Side chains at the interface of a minibinder and a putative endonuclease

The starting design is a helical minibinder of 83 residues, set against a putative endonuclease from Flavobacteriales. All structures and outcomes here are computed predictions, untested by experiment.

Target sequence: MIEFSEGIYTFYVYILTNKRKTVLYTGITNNLHKRLFQHSTKQNENSFTAKYNVEFLIYYEKFGWIHKAIERENEIKNFSRSKKLKLIRCTNPNLDFWNYLFEM

Starting design: SAEEIFRRMSLDQKFQALNLLYWMLYHARHRRRVEAGEGGEDNDAEGETNPANEAVNALSRYFSTDELIRIVERLIRILERLL

A model of the two together, with the target as the first chain:
Amino acid sequence: MIEFSEGIYTFYVYILTNKRKTVLYTGITNNLHKRLFQHSTKQNENSFTAKYNVEFLIYYEKFGWIHKAIERENEIKNFSRSKKLKLIRCTNPNLDFWNYLFEM
Amino acid sequence: SAEEIFRRMSLDQKFQALNLLYWMLYHARHRRRVEAGEGGEDNDAEGETNPANEAVNALSRYFSTDELIRIVERLIRILERLL
Repeated sequence: MIEFSEGIYTFYVYILTNKRKTVLYTGITNNLHKRLFQHSTKQNENSFTAKYNVEFLIYYEKFGWIHKAIERENEIKNFSRSKKLKLIRCTNPNLDFWNYLFEM
Repeated sequence: SAEEIFRRMSLDQKFQALNLLYWMLYHARHRRRVEAGEGGEDNDAEGETNPANEAVNALSRYFSTDELIRIVERLIRILERLL
């Protein structure tokens, strides 16, 4: 596999939750700031995240190659809820909302 | 031809094109799942504004989702042979 040269693309696999932390959503984006804003303003009103008020960031992983990000997103989506929470708690034991890290 | 266009690219350009094509494939597959009634989390991915999804949306005027997936898969195969 050819190593990705450093360029203008950075990809994130991320996990969002609702205020009560009862719902988990896993997604992928190249611009977490813009994507979190889109989720918070519910620009796609019929989406899962808009329906369940899922907008709070609690986990992310950074990638230089989209194919790796896609593989990881698929892996995480197949985790049980318990396994997702174990993953998140390795770096975010209190499930704090991390949206502020990606604010302008 | 696509192959001739890809051959003229630098290594960096080929890698960036491959990233874009895989990302387009991701969105096209999410679109196919939504079209098949398997919505849920797939509508969130379909709604994102990014260069790959914008390209998929634009091409959807001319190609069915299945046609687009086949085209993108072929372009990936060509580009991977050149890398």

The binder sits on two patches. Its helix 2 lays F15, N19, Y22, W23 and Y26 across a largely hydrophobic target surface that includes F11, I28, W65, I66 and I70. Its helix 3 and the following loop meet a more polar region around target Y25, R35 and S47. Each mutant is made from the running best, initially this design, and substitutions always refer to the binder.

We begin with F15→A + N43→R. F15 rests on target F4 and W65, while N43 touches target S47 and hydrogen-bonds through its backbone to target N44. Predicted engagement of the target intensifies, and this mutant becomes the running best. A15 retains only the W65 contact, whereas R43 keeps the old contacts and adds target N46. Arginine's reach may help, but neither substitution is tested alone.

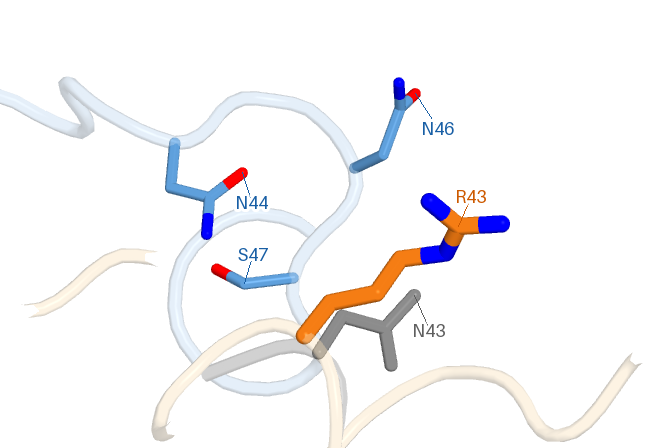
N43→R beside target N44, N46 and S47, with the old side chain gray, the new one orange and the target blue. Throughout, dashed lines are the polar contacts of just the one model drawn; some don't hold up in repeat predictions, and the text doesn't count them.

Next comes D12→P + L18→Y + W23→F, all in helix 2. D12 touches target F4, L18 has no steady partner, and W23 lies against target Y9, F11, N30 and I66. The modelled interaction gains strength, and all three are carried forward. The P12 backbone hydrogen-bonds to target Y9, Y18 meets target W65 and H67, and F23 trades target Y9 for I28. Better fitting rings plausibly contribute, though the credit cannot be divided.

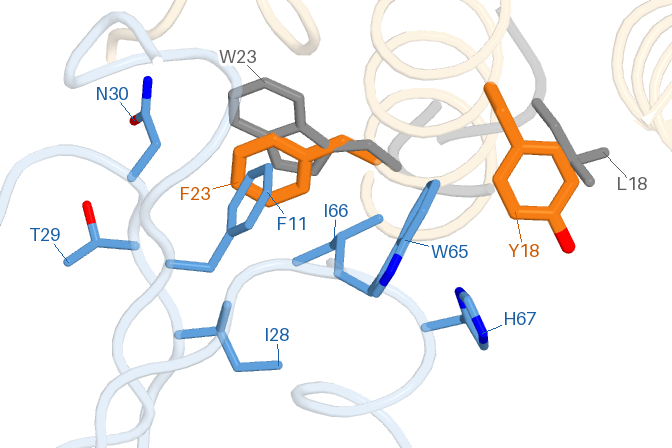
W23→F and L18→Y among target F11, I28, N30, W65, I66 and H67.

Q13→E puts a charge on a helix 2 position with no steady target contact. The mutant and the running best are predicted to bind about equally, so Q13 stays. Glutamate finds no partner either, which probably explains the indifference.

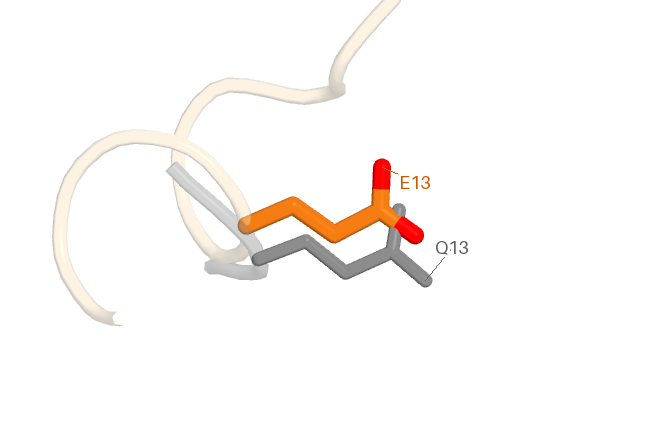
Q13→E, with no target residue near enough to draw.

Consider P12→D + F23→W + E48→Q. P12 bonds to target Y9, F23 sits in the hydrophobic patch, and loop residue E48 hydrogen-bonds to target T29 and leans on target R35. In the prediction, the combination disfavors complex formation and is dropped. D12 has no steady contact and W23 lacks target F11 and N30, while Q48 keeps the T29 bond and adds one to the target I28 backbone. The helix 2 reversals seem the likelier cause.

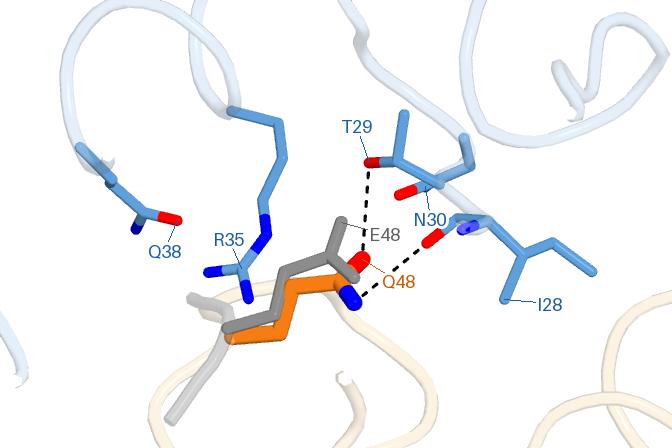
E48→Q near target I28, T29 and R35.

P51→A changes a helix 4 residue that only grazes target N30. The computed verdict is an impaired binder. A51 has no steady contact, and elsewhere both the P12 bond to target Y9 and a salt bridge from binder E41 to target K77 disappear. Proline's rigidity may help position the binder.

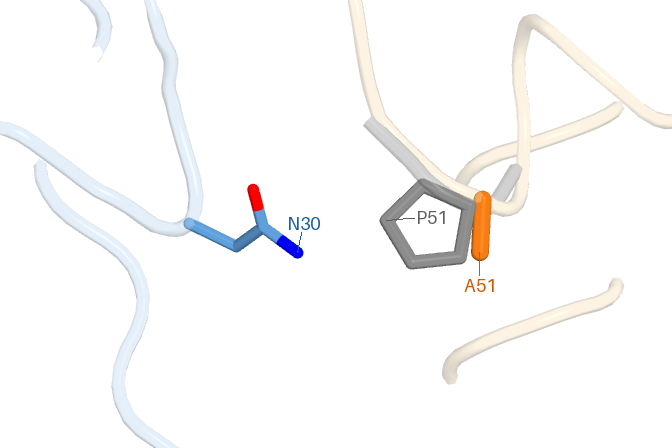
P51→A beside target N30.

As for E46→A, it removes a helix 3 carboxylate with no steady target partner. The binder is predicted to end up binding better, and A46 joins the running best. Alanine has no partner either, although binder F23 now reaches target T29. The contacts offer no clear explanation for the gain.

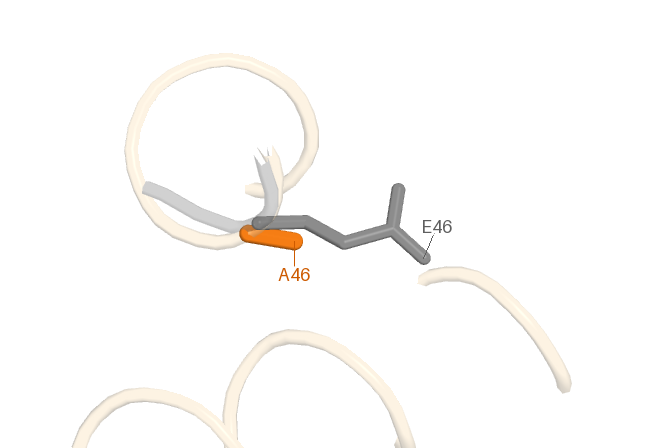
E46→A, with no target residue close enough to show.

Y22→Q replaces a helix 2 ring lying across target I66, H67 and I70. Predicted engagement wanes, so tyrosine stays. Q22 holds only the I66 contact, and the E41 salt bridge is lost too. A flexible amide probably covers this surface less well than a broad ring.

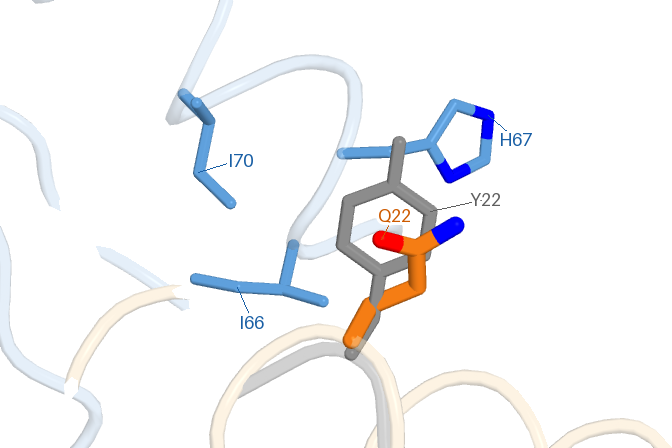
Y22→Q against target I66, H67 and I70.

E41→L alters the helix 3 residue that rests on target Y25 and F48 and pairs with target K77. The modelled interaction loses strength against the running best. Leucine still touches both rings but cannot form the salt bridge, which suggests that the charge matters.

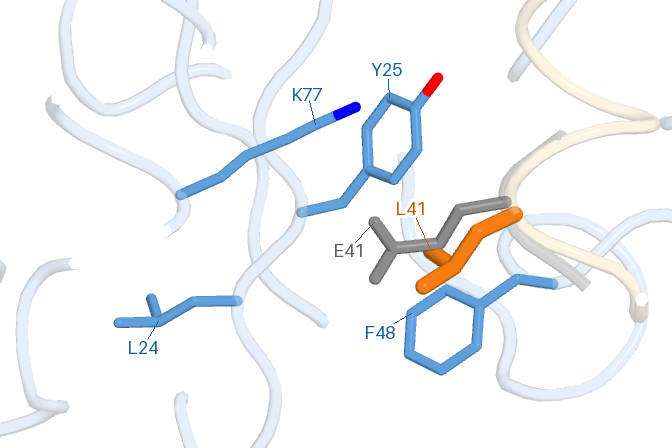
E41→L among target L24, Y25, F48 and K77.

E48→D shortens the loop side chain that meets target T29 and R35. Mutant and running best are expected to bind about the same, and E48 stays. Aspartate preserves the T29 hydrogen bond and the R35 contact, while binder T49 shifts from packing against target K34 to hydrogen bonding with it. Length seems to matter little here.

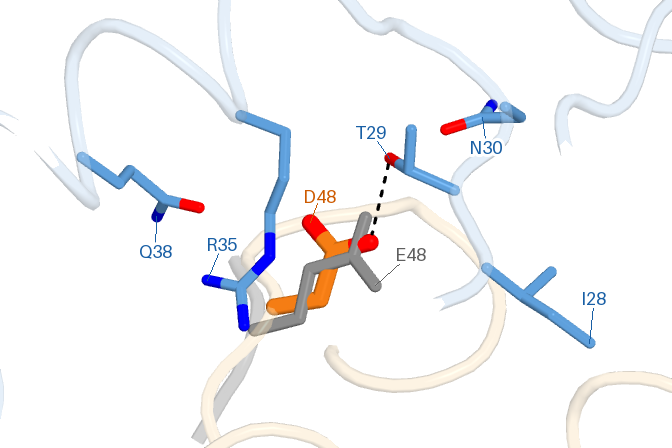
E48→D near target T29, R35 and Q38.

D44→R reverses a charge in helix 3. D44 nestles against target Y25 and hydrogen-bonds to the side chains of target S47 and T49 and the backbone of target F48 and T49. The change is predicted to disfavor complex formation strongly. R44 loses the entire network and ends up near target K77, where like charges probably repel.

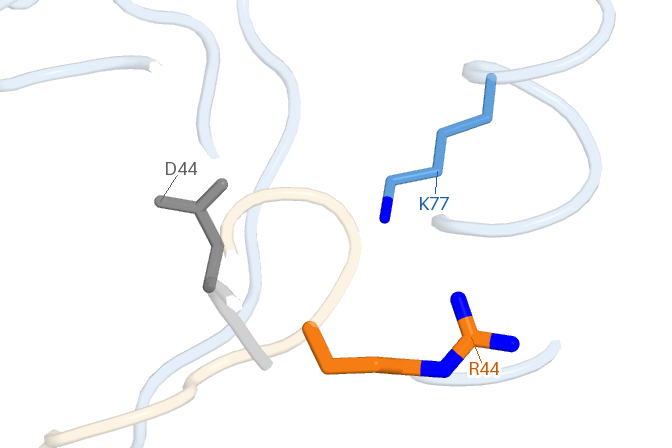
D44→R near target K77, with the old binder laid onto the new pose.

N19→I changes a helix 2 residue that sits among target F11, W65 and I66 and hydrogen-bonds to the I66 backbone. The computed verdict is a severely impaired binder. No reliable bound arrangement emerges, so new contacts cannot be read. Despite its hydrophobic surroundings, this position may need the amide's hydrogen bond.

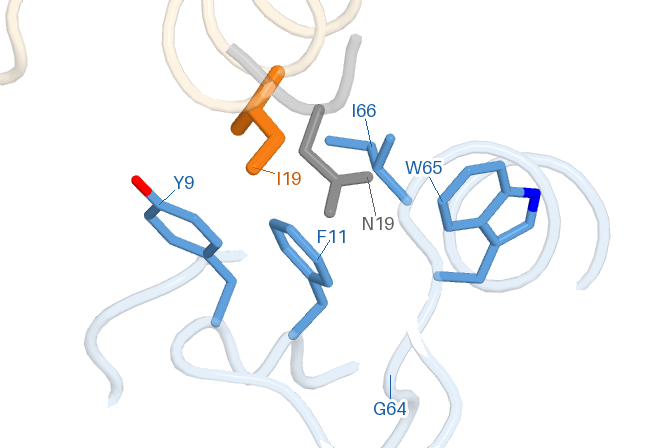
N19→I with target F11, W65 and I66.

With E48→A, the loop gives up the carboxylate that bonds to target T29. The binder is predicted to bind about as well as before, and the running best stands. A48 touches only target R35, so the T29 bond appears dispensable, perhaps because water replaces it cheaply.

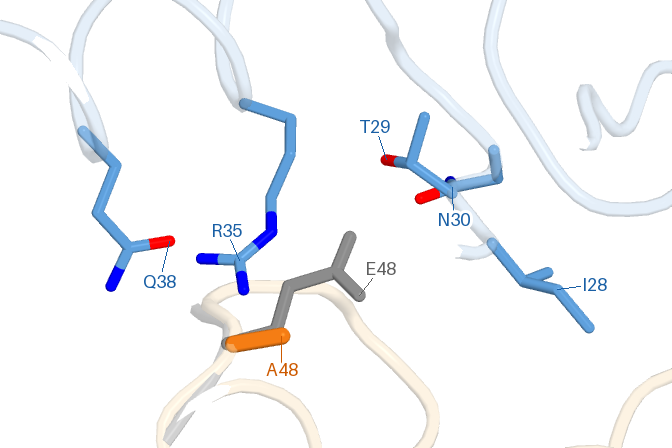
E48→A near target T29, R35 and Q38.

D44→H + G47→L changes two helix 3 residues, the aspartate bonded to target S47, F48 and T49 and a glycine that brushes target N44. Predicted engagement falls sharply. H44 keeps bonds to target R35 and the F48 backbone but loses those to S47 and T49, while L47 settles against target N44. Histidine is probably a poor stand-in for the carboxylate, though leucine's bulk may also cost something.

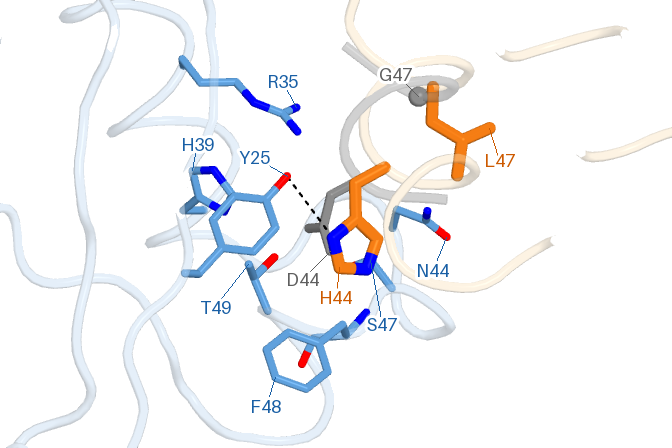
D44→H and G47→L among target Y25, R35, N44, S47, F48 and T49.

F23→T + E41→W involves both patches. F23 contacts target F11, I28, T29, N30 and I66, and E41 pairs with target K77. The modelled interaction loses much of its strength, and the binder cannot be placed with confidence. Reduced hydrophobic coverage and the missing charge are both plausible causes.

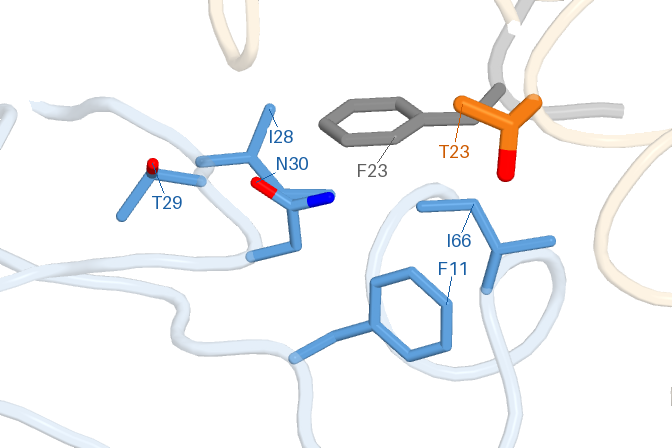
F23→T with target F11, I28, T29, N30 and I66.

Now take A15→L + Y22→V + E41→L. A15 touches target W65, Y22 spans target I66, H67 and I70, and E41 bridges to target K77. Against the running best, the mutant is predicted to bind far more weakly. L15 gains target F4, but V22 keeps only I66, L41 forfeits the salt bridge, and binder Y18 leaves target W65 and H67. Since E41→L alone is unfavorable, the lost aromatic packing probably compounds that cost.

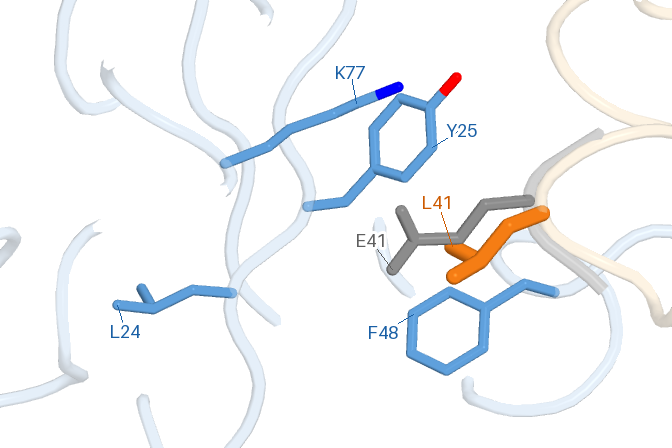
E41→L beside target L24, Y25, F48 and K77.

In F23→R + Y26→Q + A45→K, the old F23 occupies the hydrophobic patch, Y26 lies on target I28 and I70 and hydrogen-bonds to target E73, and A45 in helix 3 skims target Y25 and R35. Complex formation is computed to be heavily disfavored, with no trustworthy placement. Burying a charge at position 23 could be costly, but any of the three may contribute.

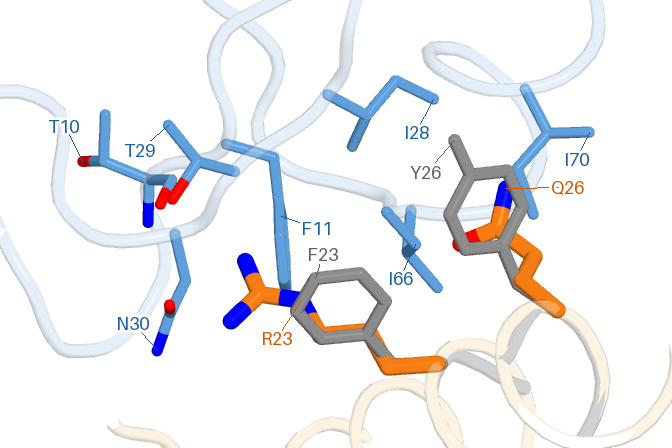
F23→R and Y26→Q near target F11, I28, I66 and I70, with the mutant laid onto the earlier design's pose.

Q16→V + D44→L replaces a helix 2 amide that hydrogen-bonds to target Y9 and the aspartate bonded to target S47, F48 and T49. The predicted verdict is a much poorer binder. V16 touches target I8 and Y9, and L44 touches target Y25, H39, S47 and T49, but neither side chain can hydrogen-bond. Packing apparently cannot replace those polar interactions.

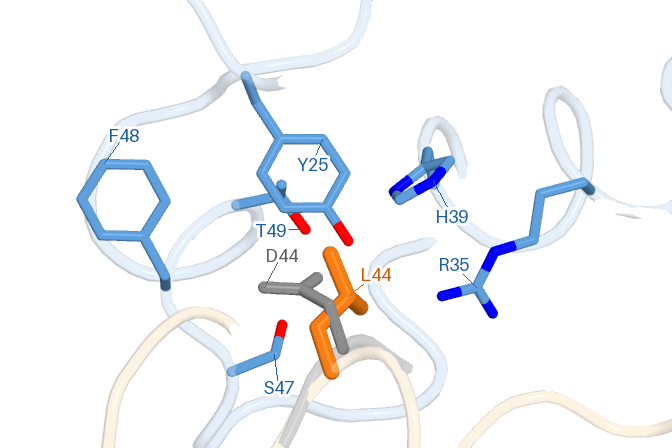
D44→L among target Y25, H39, S47, F48 and T49.

As for N19→D + Y26→F, the old residues hydrogen-bond to the target I66 backbone and target E73, respectively. The binder is expected to bind far worse, and its position on the target is uncertain. Both substitutions roughly preserve shape while removing a hydrogen-bond donor, so at least one donor probably matters, or the new charge is poorly tolerated.

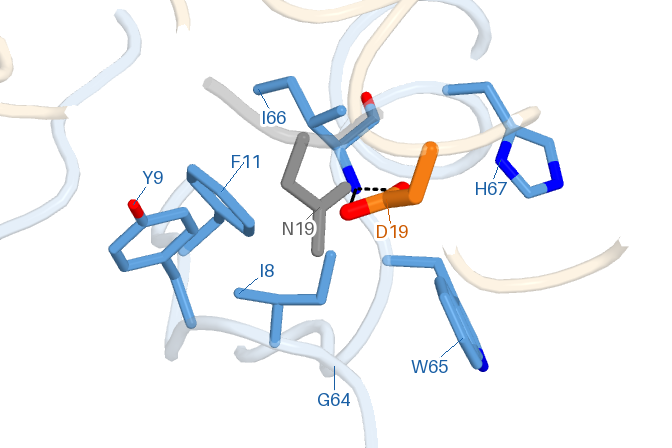
N19→D with target F11, G64, W65 and I66.

The overall best design therefore carries D12→P + F15→A + L18→Y + W23→F + N43→R + E46→A. It is predicted to bind far better than the start, with a confidently modelled interface.

Final design: SAEEIFRRMSLPQKAQAYNLLYFMLYHARHRRRVEAGEGGEDRDAAGETNPANEAVNALSRYFSTDELIRIVERLIRILERLL

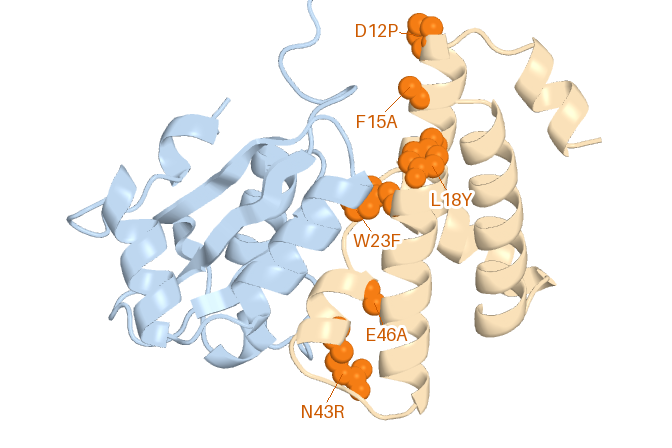
The final complex, with the target pale blue, the binder pale orange and the side chains that differ from the start as orange spheres.

The predictions favor a binder that covers the hydrophobic patch with rings and anchors itself with specific polar groups. On binder helix 2, that means Y18, Y22, F23 and Y26 over target I28, W65, I66, H67 and I70, with the N19 amide bonded to the target backbone. Of these, only Y22 and N19 are tested singly. On helix 3, the predictions favor aspartate at 44 for the hydrogen bonds around target S47 to T49, and glutamate at 41 for target K77. Proline at 51 and alanine at 46 are preferred despite little direct contact, while P12, A15 and R43 are supported only as parts of combinations. Binder position 13 tolerates glutamate, and 48 tolerates aspartate or alanine. The changes to avoid are trading the helix 2 rings for small or polar side chains, and putting hydrophobic or positively charged residues in place of the polar anchors at 19, 41 and 44.